# A nanobody against a DPANN restriction endonuclease

The target is a restriction endonuclease from the DPANN group, possibly a single domain of it.

Target sequence: MKKEPGVSQRYGLKRAILSLGPSGFPFESFFARVLEYYGFKTTTGNKIRGKRIIHEVDIVAIKDKKWMIECKYHNEAGTITKLHPAMYTYARFLDLGKHHFDSPWLVTNTRCSEDAIEYAKGVGLRVTAWKFPKDENLEKLIEEKKLYPITILKNLSERVLNEIYQLKIVVAKDLLDFSPSELAKKTSLNEKDAVKVLEEVKIISA

Starting nanobody, numbered sequentially along the chain: QVQLVETGGGLVQPGGSLRLSCTASGFTFSNELVTWYRQAPGKQRELVAVISPKGNSSNYTDSVRGRFTISRDNTKNMVYLQMNSLKPEDTAVYYCNVVTESSWGQGTQVTVSS

Folding the sequences together gives this model.
């Protein structure tokens, strides 16, 4: 019988996401990897010339169409993404135009204000926020495929987290691509601790 | 500076095959998602296929899945679209594209006609 996520686990997920930035993991790298599990092909940190300036686009994602994704990340609990990020995302999309992208998308690790959501609906800006939309929000995307950020794992030192990031691993499930000995060779974990880490990953990814 | 040139189009009967090629100069293909789009007369340009920078992952629009194959050879700076079991509905100008390129090439015409 599969265990349903409880309030305690969901609280842990939101905190783990808040910890991404302080731990040196770009939120856009994490979300790009989540999208790849949903069949998108992605790149991050893209510099694309608009009409007169170069824009940095956080994620380019391609599945059904070419998405321009902007990430608004907050590392403080209780923060809400307000109207300005939605307006900037749409303005950037307009400046880059249809020859670069088919559609714009704002992604944030927080809730969005009602004004941000209503603006987005009005201009055709897709929004993925912590609890919005009800059926495809950030929490649900992560929980449905068990795509927890690496920062959900307890007892990893800052050094080990940095080493894992250098391996291009931002989702904990991806650690299962390693044996304990491989992980110990590529990090400062000893083999005993690598076993413990991989067992924790197996439990949360089940 | 960046140039994408499509070749390999032509006239073919239904059920036939064509292989399209995309060549690039002025940048390194190996760091880019590469897409094929097509545009039939009077219709909007539509995505056909996408391939990851390393070539180890790809995706397709539903109407071509199982019939078309996107591939790349980064040593030759080339991307390909193998089109099998062609249908009249596949008639279009085909373009390759990368997100960093702001203009479209001339494309290559594919015509499927009995």
């Amino acid at each position: 019988m599969k265990k349903e996520p409880g309030v305690s686990q969901r609280y842990g997920l939101k905190r783990a996401i808040l910890s991404l930035g302080p731990s040196g993991f770009p939120f856009e790298s994490f979300f790009a990897r989540v999208l790849e599990y949903y069949g998108f092909k992605t790149t991050t940190g893209n510099k694309i010339r608009g009409k007169r300036i170069i824009h940095e686009v956080d994620i380019v994602a391609i599945k059904d169409k070419k998405w321009m994704i902007e990430c608004k990340y907050h590392n403080e609990a209780g923060t809400i993404t307000k109207l300005h990020p939605a307006m900037y995302t749409y303005a950037r999309f307009l400046d880059l135009g249809k020859h670069h992208f088919d559609s714009p998308w704002l992604v944030t690790n927080t809730r969005c204000s009602e004004d941000a959501i209503e603006y987005a609906k009005g201009v055709g800006l897709r929004v993925t926020a912590w609890k919005f939309p009800k059926d495809e929000n950030l929490e649900k995307l992560i929980e449905e495929k068990k795509l927890y950020p690496i920062t959900i794992l307890k007892n990893l030192s800052e050094r080990v987290l940095n080493e894992i990031y250098q391996l291009k691993i931002v989702v904990a499930k991806d650690l299962l691509d390693f044996s304990p000995s491989e992980l110990a060779k590529k990090t400062s974990l000893n083999e005993k601790d690598a076993v413990k880490v991989l067992e924790e990953v197996k439990i949360i990814s089940a | 500076q960046v140039q994408l040139v499509e070749t390999g189009g032509g006239l073919v009967q239904p059920g036939g095959s064509l292989r399209l090629s995309c060549t690039a100069s002025g940048f390194t293909f190996s760091n880019e998602l590469v897409t094929w789009y097509r545009q039939a007369p009077g219709k909007q340009r539509e995505l056909v296929a996408v391939i990851s920078p390393k070539g180890n992952s790809s995706n397709y629009t539903d109407s071509v899945r199982g019939r078309f194959t996107i591939s790349r050879d980064n040593t030759k700076n080339m991307v390909y679209l193998q089109m099998n079991s062609l249908k009249p509905e596949d008639t279009a100008v085909y373009y390759c594209n990368v997100v960093t390129e702001s203009s479209w090439g001339q494309g290559t015409q594919v015509t499927v006609s009995s």

All structures and effects on binding described here come from computation, not experiment.

## CDR2 and target K41

The first mutant changes V to E at position 50, where the CDR2 valine rests against target K41 and I62. It is predicted to bind far worse than the parent sequence, here the starting nanobody, and has no reliable docked arrangement. Glutamate might seem a good partner for lysine, but covering a charge beside an isoleucine probably costs more than such pairing returns.

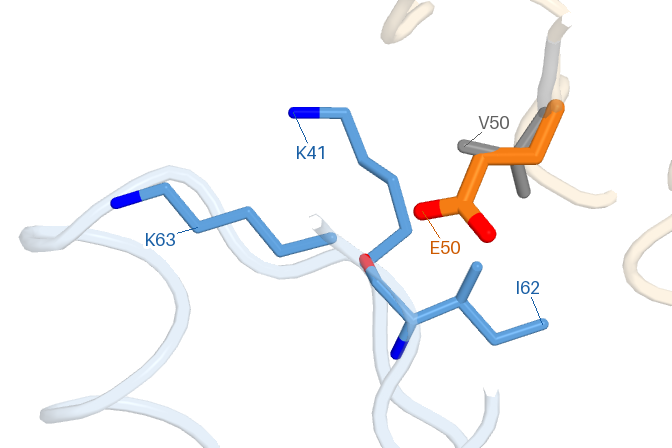
V to E at position 50, overlaid on the parent pose near target K41, I62 and K63, with the old side chain gray, the new one orange and target residues blue. Only one of the repeated predictions is pictured each time, with dashes for its possible hydrogen bonds; a bond that most other predictions lack is treated as absent in the text.

S58, also in CDR2, only grazes target K41. With S to N at position 58, computed binding falls sharply and the nanobody's placement becomes uncertain. So faint an original contact does not explain the loss.

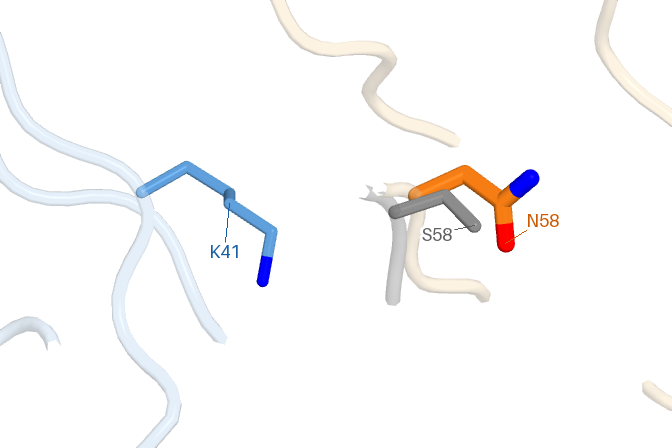
S to N at position 58, with target K41.

## The loops facing the target's strands and H100

Three substitutions come together: F to L at position 29, T to S at position 100 and E to Y at position 101. F29, in CDR1, has no lasting target contact; in CDR3, T100 brushes target K47 and H100, and E101 brushes H100. The mutant is predicted to bind much worse, with no dependable pose. Removing an acid near basic residues could matter, but the effects cannot be separated.

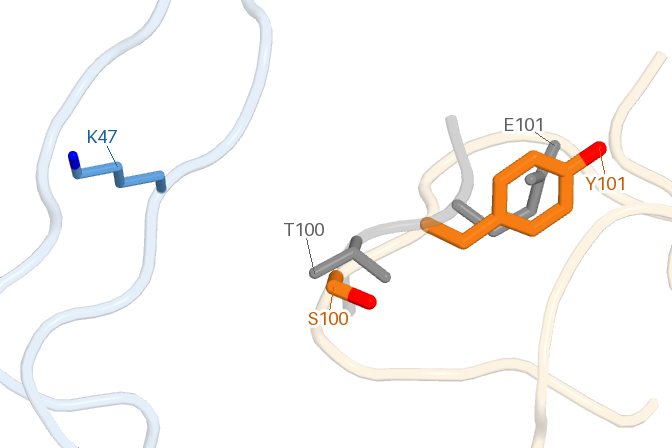
T to S at position 100 and E to Y at position 101, overlaid on the parent pose near target K47.

The next mutant combines L to I at position 33, S to N at position 57 and E to I at position 101. L33, in CDR1, lies across target K41, T42, T43 and I62, while S57, in CDR2, rests against K41 and hydrogen-bonds to it. E101 again offers only its light contact with target H100. Computed binding drops steeply, and no convincing complex forms. Altered branching, a longer polar group or the lost charge could each contribute.

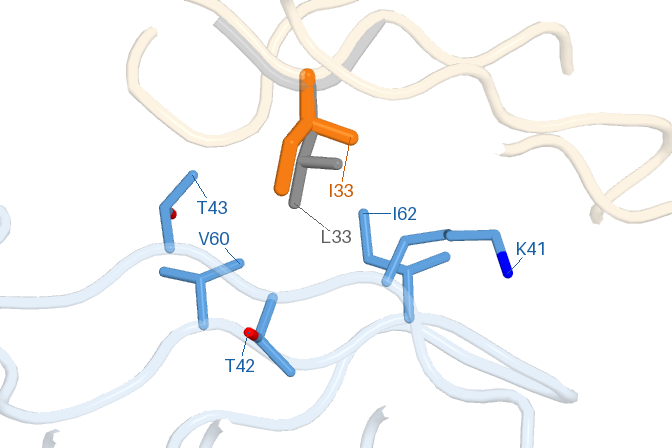
L to I at position 33, overlaid on the parent pose among target K41, T42, T43, V60 and I62.

L to W at position 33 alone replaces the leucine spanning those strand residues. Predicted binding is far worse, and the pose is unresolved. Tryptophan is also hydrophobic, so the likely problem is fitting its large, rigid ring into a space suited to leucine.

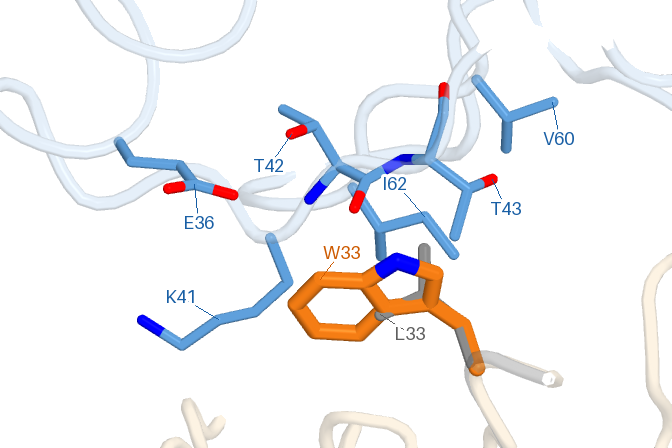
L to W at position 33, overlaid on the parent pose near target K41, T42, T43, V60 and I62.

Another mutant carries T to S at position 35, V to S at position 99 and S to Y at position 102. T35, in CDR1, touches target I62. In CDR3, V99 nestles against target V60, K66 and F101 and makes a backbone hydrogen bond to H100, which S102 also contacts. Computed binding goes down a long way, leaving no trustworthy pose. The serines remove nonpolar surface and the tyrosine adds bulk, and either effect might be responsible.

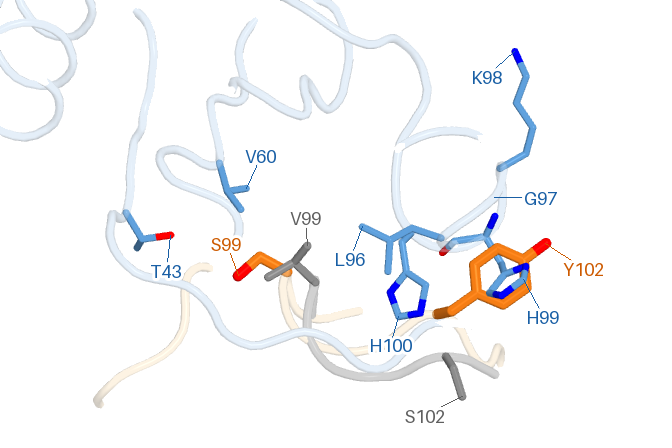
V to S at position 99 and S to Y at position 102, overlaid on the parent pose near target V60, K98, H99 and H100.

V to F at position 50 puts an aromatic ring in place of the valine against target K41 and I62. This mutant is predicted to bind much worse and cannot be placed with confidence. Together with the glutamate result, this suggests that the site needs a side chain both small and nonpolar.

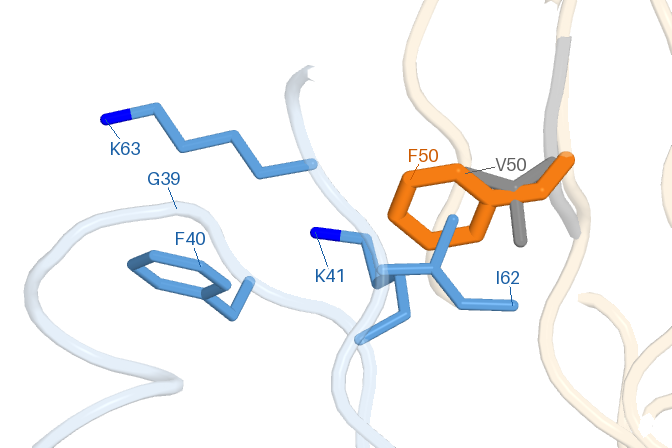
V to F at position 50, overlaid on the parent pose near target F40, K41, I62 and K63.

## Target K66 and the neighboring surface

F to L at position 29 and T to S at position 100 return, now with N to D at position 97. F29 has no stable contact, T100 skims target K47 and H100, and N97, in CDR3, hydrogen-bonds to target K66. Computed binding goes up, and this mutant becomes the parent sequence.

D97 forms a salt bridge with target K66 and a hydrogen bond to H100. L29 makes no lasting contact, and S100 just reaches target H99. Binder S102 now rests on target K98 and H99, exchanging its packing against H100 for a backbone hydrogen bond. Contacts from binder T35 to target I62 and from framework Y37 to target K66 disappear. Aspartate keeps asparagine's shape while complementing the lysine's charge, a plausible source of the gain, though no mutant isolates it.

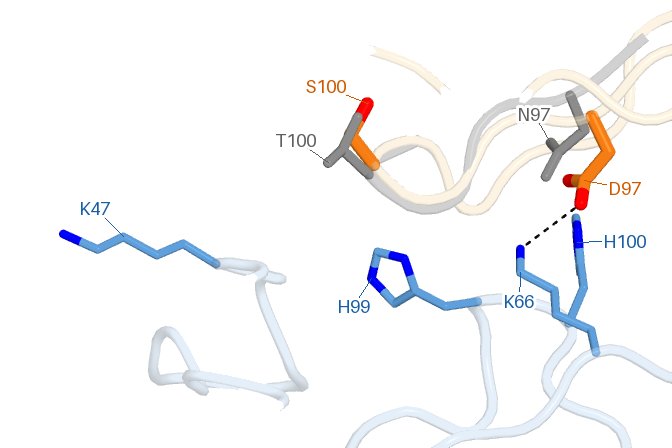
N to D at position 97 and T to S at position 100, with target K47, K66, H99 and H100.

In the new parent, L33 still covers target K41, T42, T43 and I62. The mutant with L to N at position 33 is predicted to bind far worse, and its docking is uncertain. Asparagine is close to leucine in size but polar, so this site appears to need hydrophobic character as well as the proper shape.

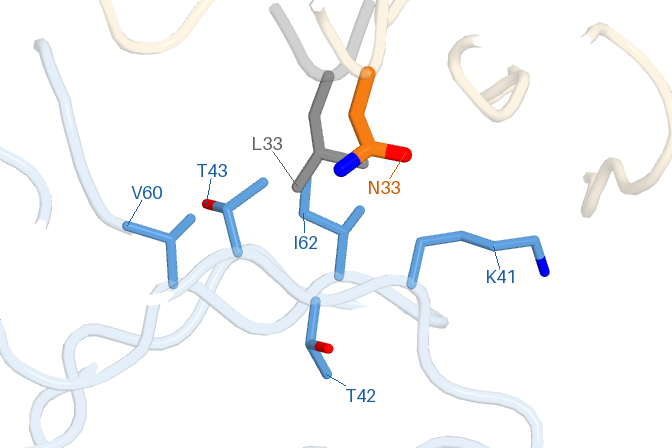
L to N at position 33, with target K41, T42, T43, V60 and I62.

## CDR3 along target I48, K66 and H99

Next come V to F at position 98, V to S at position 99 and S to I at position 103. V98 makes a backbone hydrogen bond to target K66. V99 now sits against target I48 and V60 with a backbone hydrogen bond to H99, and S103 lightly touches target H100. Computed binding falls heavily.

The nanobody shifts on the target. F98 and I103 hold no steady contacts, and S99 only skims target K66, H99 and H100. Binder L33 gains target V60 but loses K41 and T42, and binder V50 also leaves K41. Disturbing CDR3 seems to unseat the other loops, although no single substitution can be blamed.

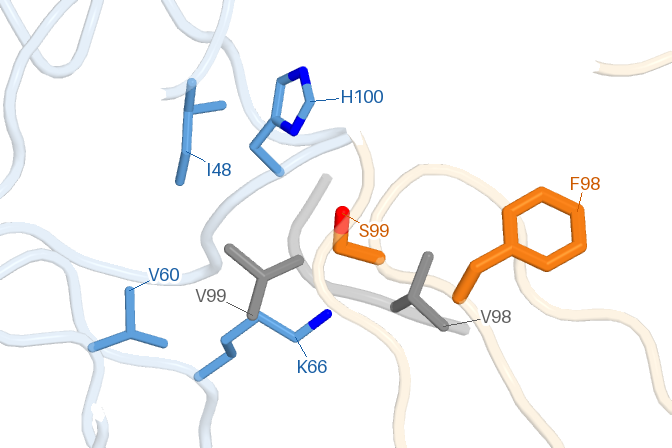
V to F at position 98 and V to S at position 99, with target I48, V60, K66 and H100.

S to N at position 100 replaces a serine in marginal contact with target H99. The mutant is predicted to bind much worse, and no credible pose emerges. The contacts offer little explanation, though the loop's shape may be sensitive here.

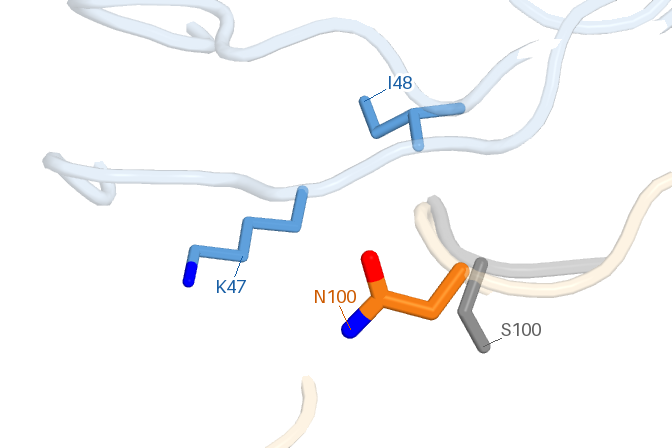
S to N at position 100, with target K47 and I48.

V to Y at position 98 changes the residue whose backbone bonds to target K66. Computed binding goes down. Y98 merely brushes K66, and although binder T35 regains target I62, the hydrogen bond is gone. Phenylalanine at this position also lacked that bond, suggesting that a bulky ring displaces the backbone.

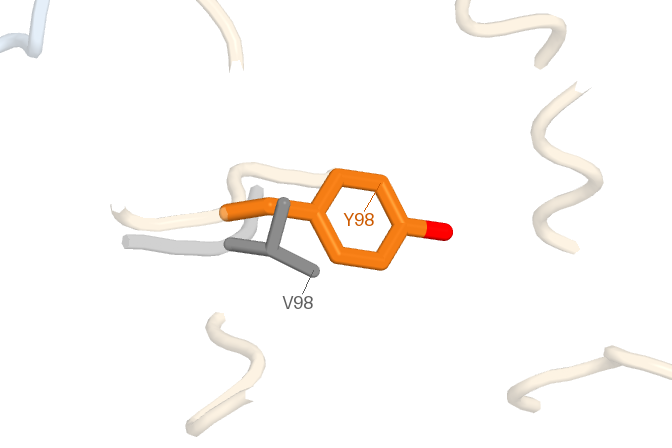
V to Y at position 98, with no target residue near enough to be drawn.

With S to D at position 100, an acid replaces the serine that grazes target H99. Predicted binding is far worse, with no settled pose. Negative charge evidently does not help everywhere on this lysine-rich face. Asparagine and aspartate share a shape that may suit this loop less well than serine or threonine does.

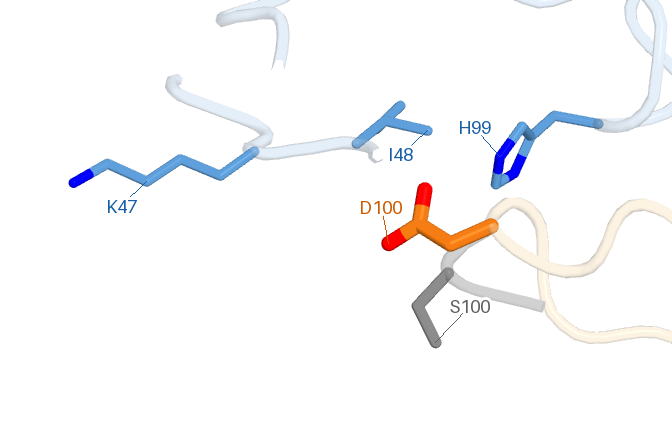
S to D at position 100, overlaid on the parent pose near target K47, I48 and H99.

## CDR2 and the base of CDR3

One mutant joins P to R at position 53, D to L at position 97 and V to P at position 98. P53, in CDR2, leans on target T43, D97 engages target K66 and H100, and the V98 backbone bonds to K66. Computed binding drops greatly, and the complex is poorly defined. Leucine cannot form the salt bridge, proline constrains the backbone, and arginine brings positive charge toward lysines, so several causes are possible.

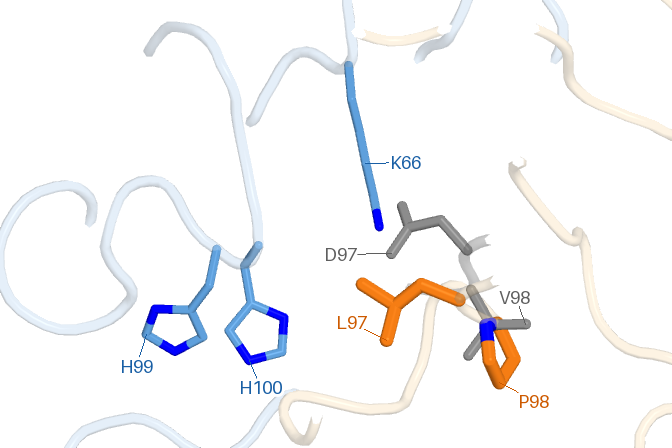
D to L at position 97 and V to P at position 98, with target K66, H99 and H100.

L to T at position 33, V to Q at position 50 and D to T at position 97 alter both residues covering target K41 and I62, plus the partner of target K66. This mutant is predicted to bind far worse and lacks a reliable pose. It gives up nonpolar surface and a charge pair at once, and their shares in the loss are unknown.

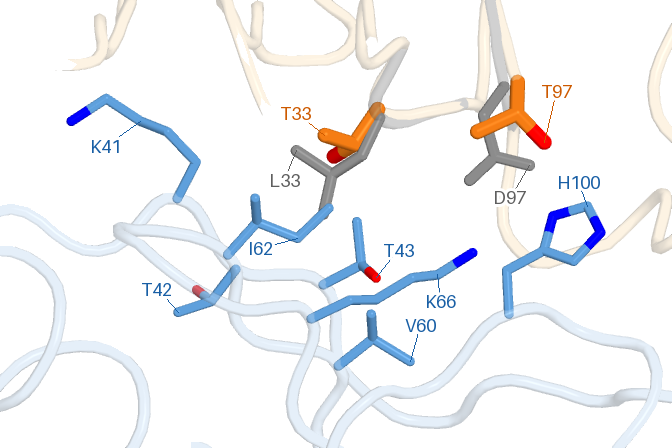
L to T at position 33 and D to T at position 97, with target K41, T43, I62, K66 and H100.

S to N at position 52 changes a CDR2 residue with no persistent target contact. The mutant is predicted to bind better and becomes the parent sequence. N52 makes no steady contact either, but binder L33 now reaches target V60. The effect is probably indirect, perhaps a small adjustment in how the loops sit.

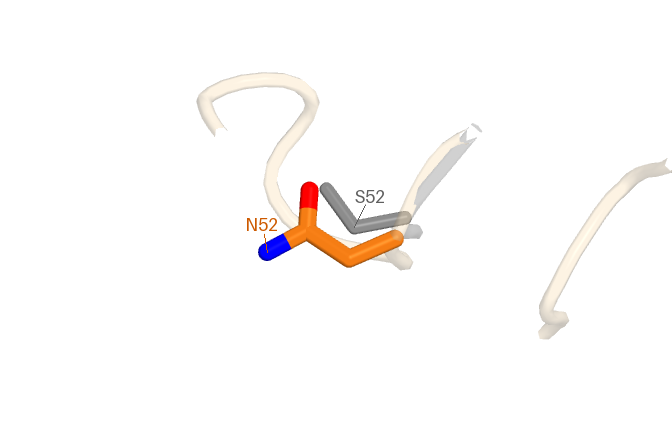
S to N at position 52, with no target residue close enough to appear.

## The interface as a whole

The best design carries F to L at position 29, S to N at position 52, N to D at position 97 and T to S at position 100. It is predicted to bind far better than the starting nanobody, with moderate confidence in the modelled interface.

Final sequence: QVQLVETGGGLVQPGGSLRLSCTASGFTLSNELVTWYRQAPGKQRELVAVINPKGNSSNYTDSVRGRFTISRDNTKNMVYLQMNSLKPEDTAVYYCDVVSESSWGQGTQVTVSS

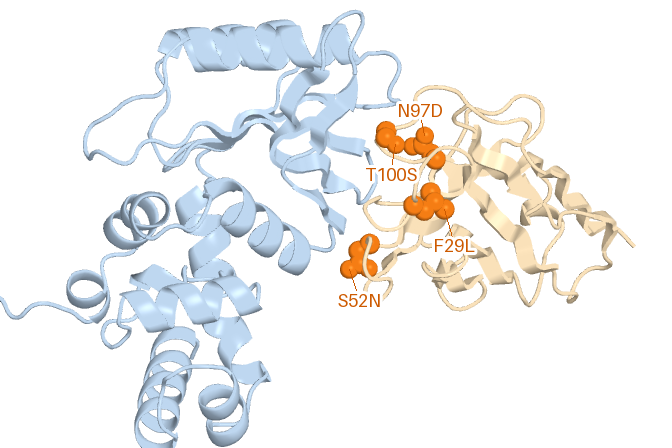
The final complex, with the target pale blue, the binder pale orange and the side chains that differ from the start as orange spheres.

The predictions favor compact aliphatic side chains over the target's strands: leucine at binder position 33 across K41, T42, T43, V60 and I62, valine at 50 against K41 and I62, and valine at 99 against I48 and V60. Around this core, binder P53 rests on target T43, S57 hydrogen-bonds to target K41, and N59 bonds to the backbone of target G39.

Beside it, the models favor an aspartate at 97 pairing with target K66 and H100, while binder V99, S102 and framework W104 hold the target's K98 to H100 loop. Away from close contact, they prefer asparagine at 52 and serine at 58.

The predictions argue against aromatic bulk at 33, 50 and 98, polar replacements at 33 and 50, and asparagine or aspartate at 100. Every mutant that gives up E101 or D97 is also predicted to bind worse, though always alongside other substitutions. This target appears to want closely fitted nonpolar contacts, with negative charge placed where it can meet K66.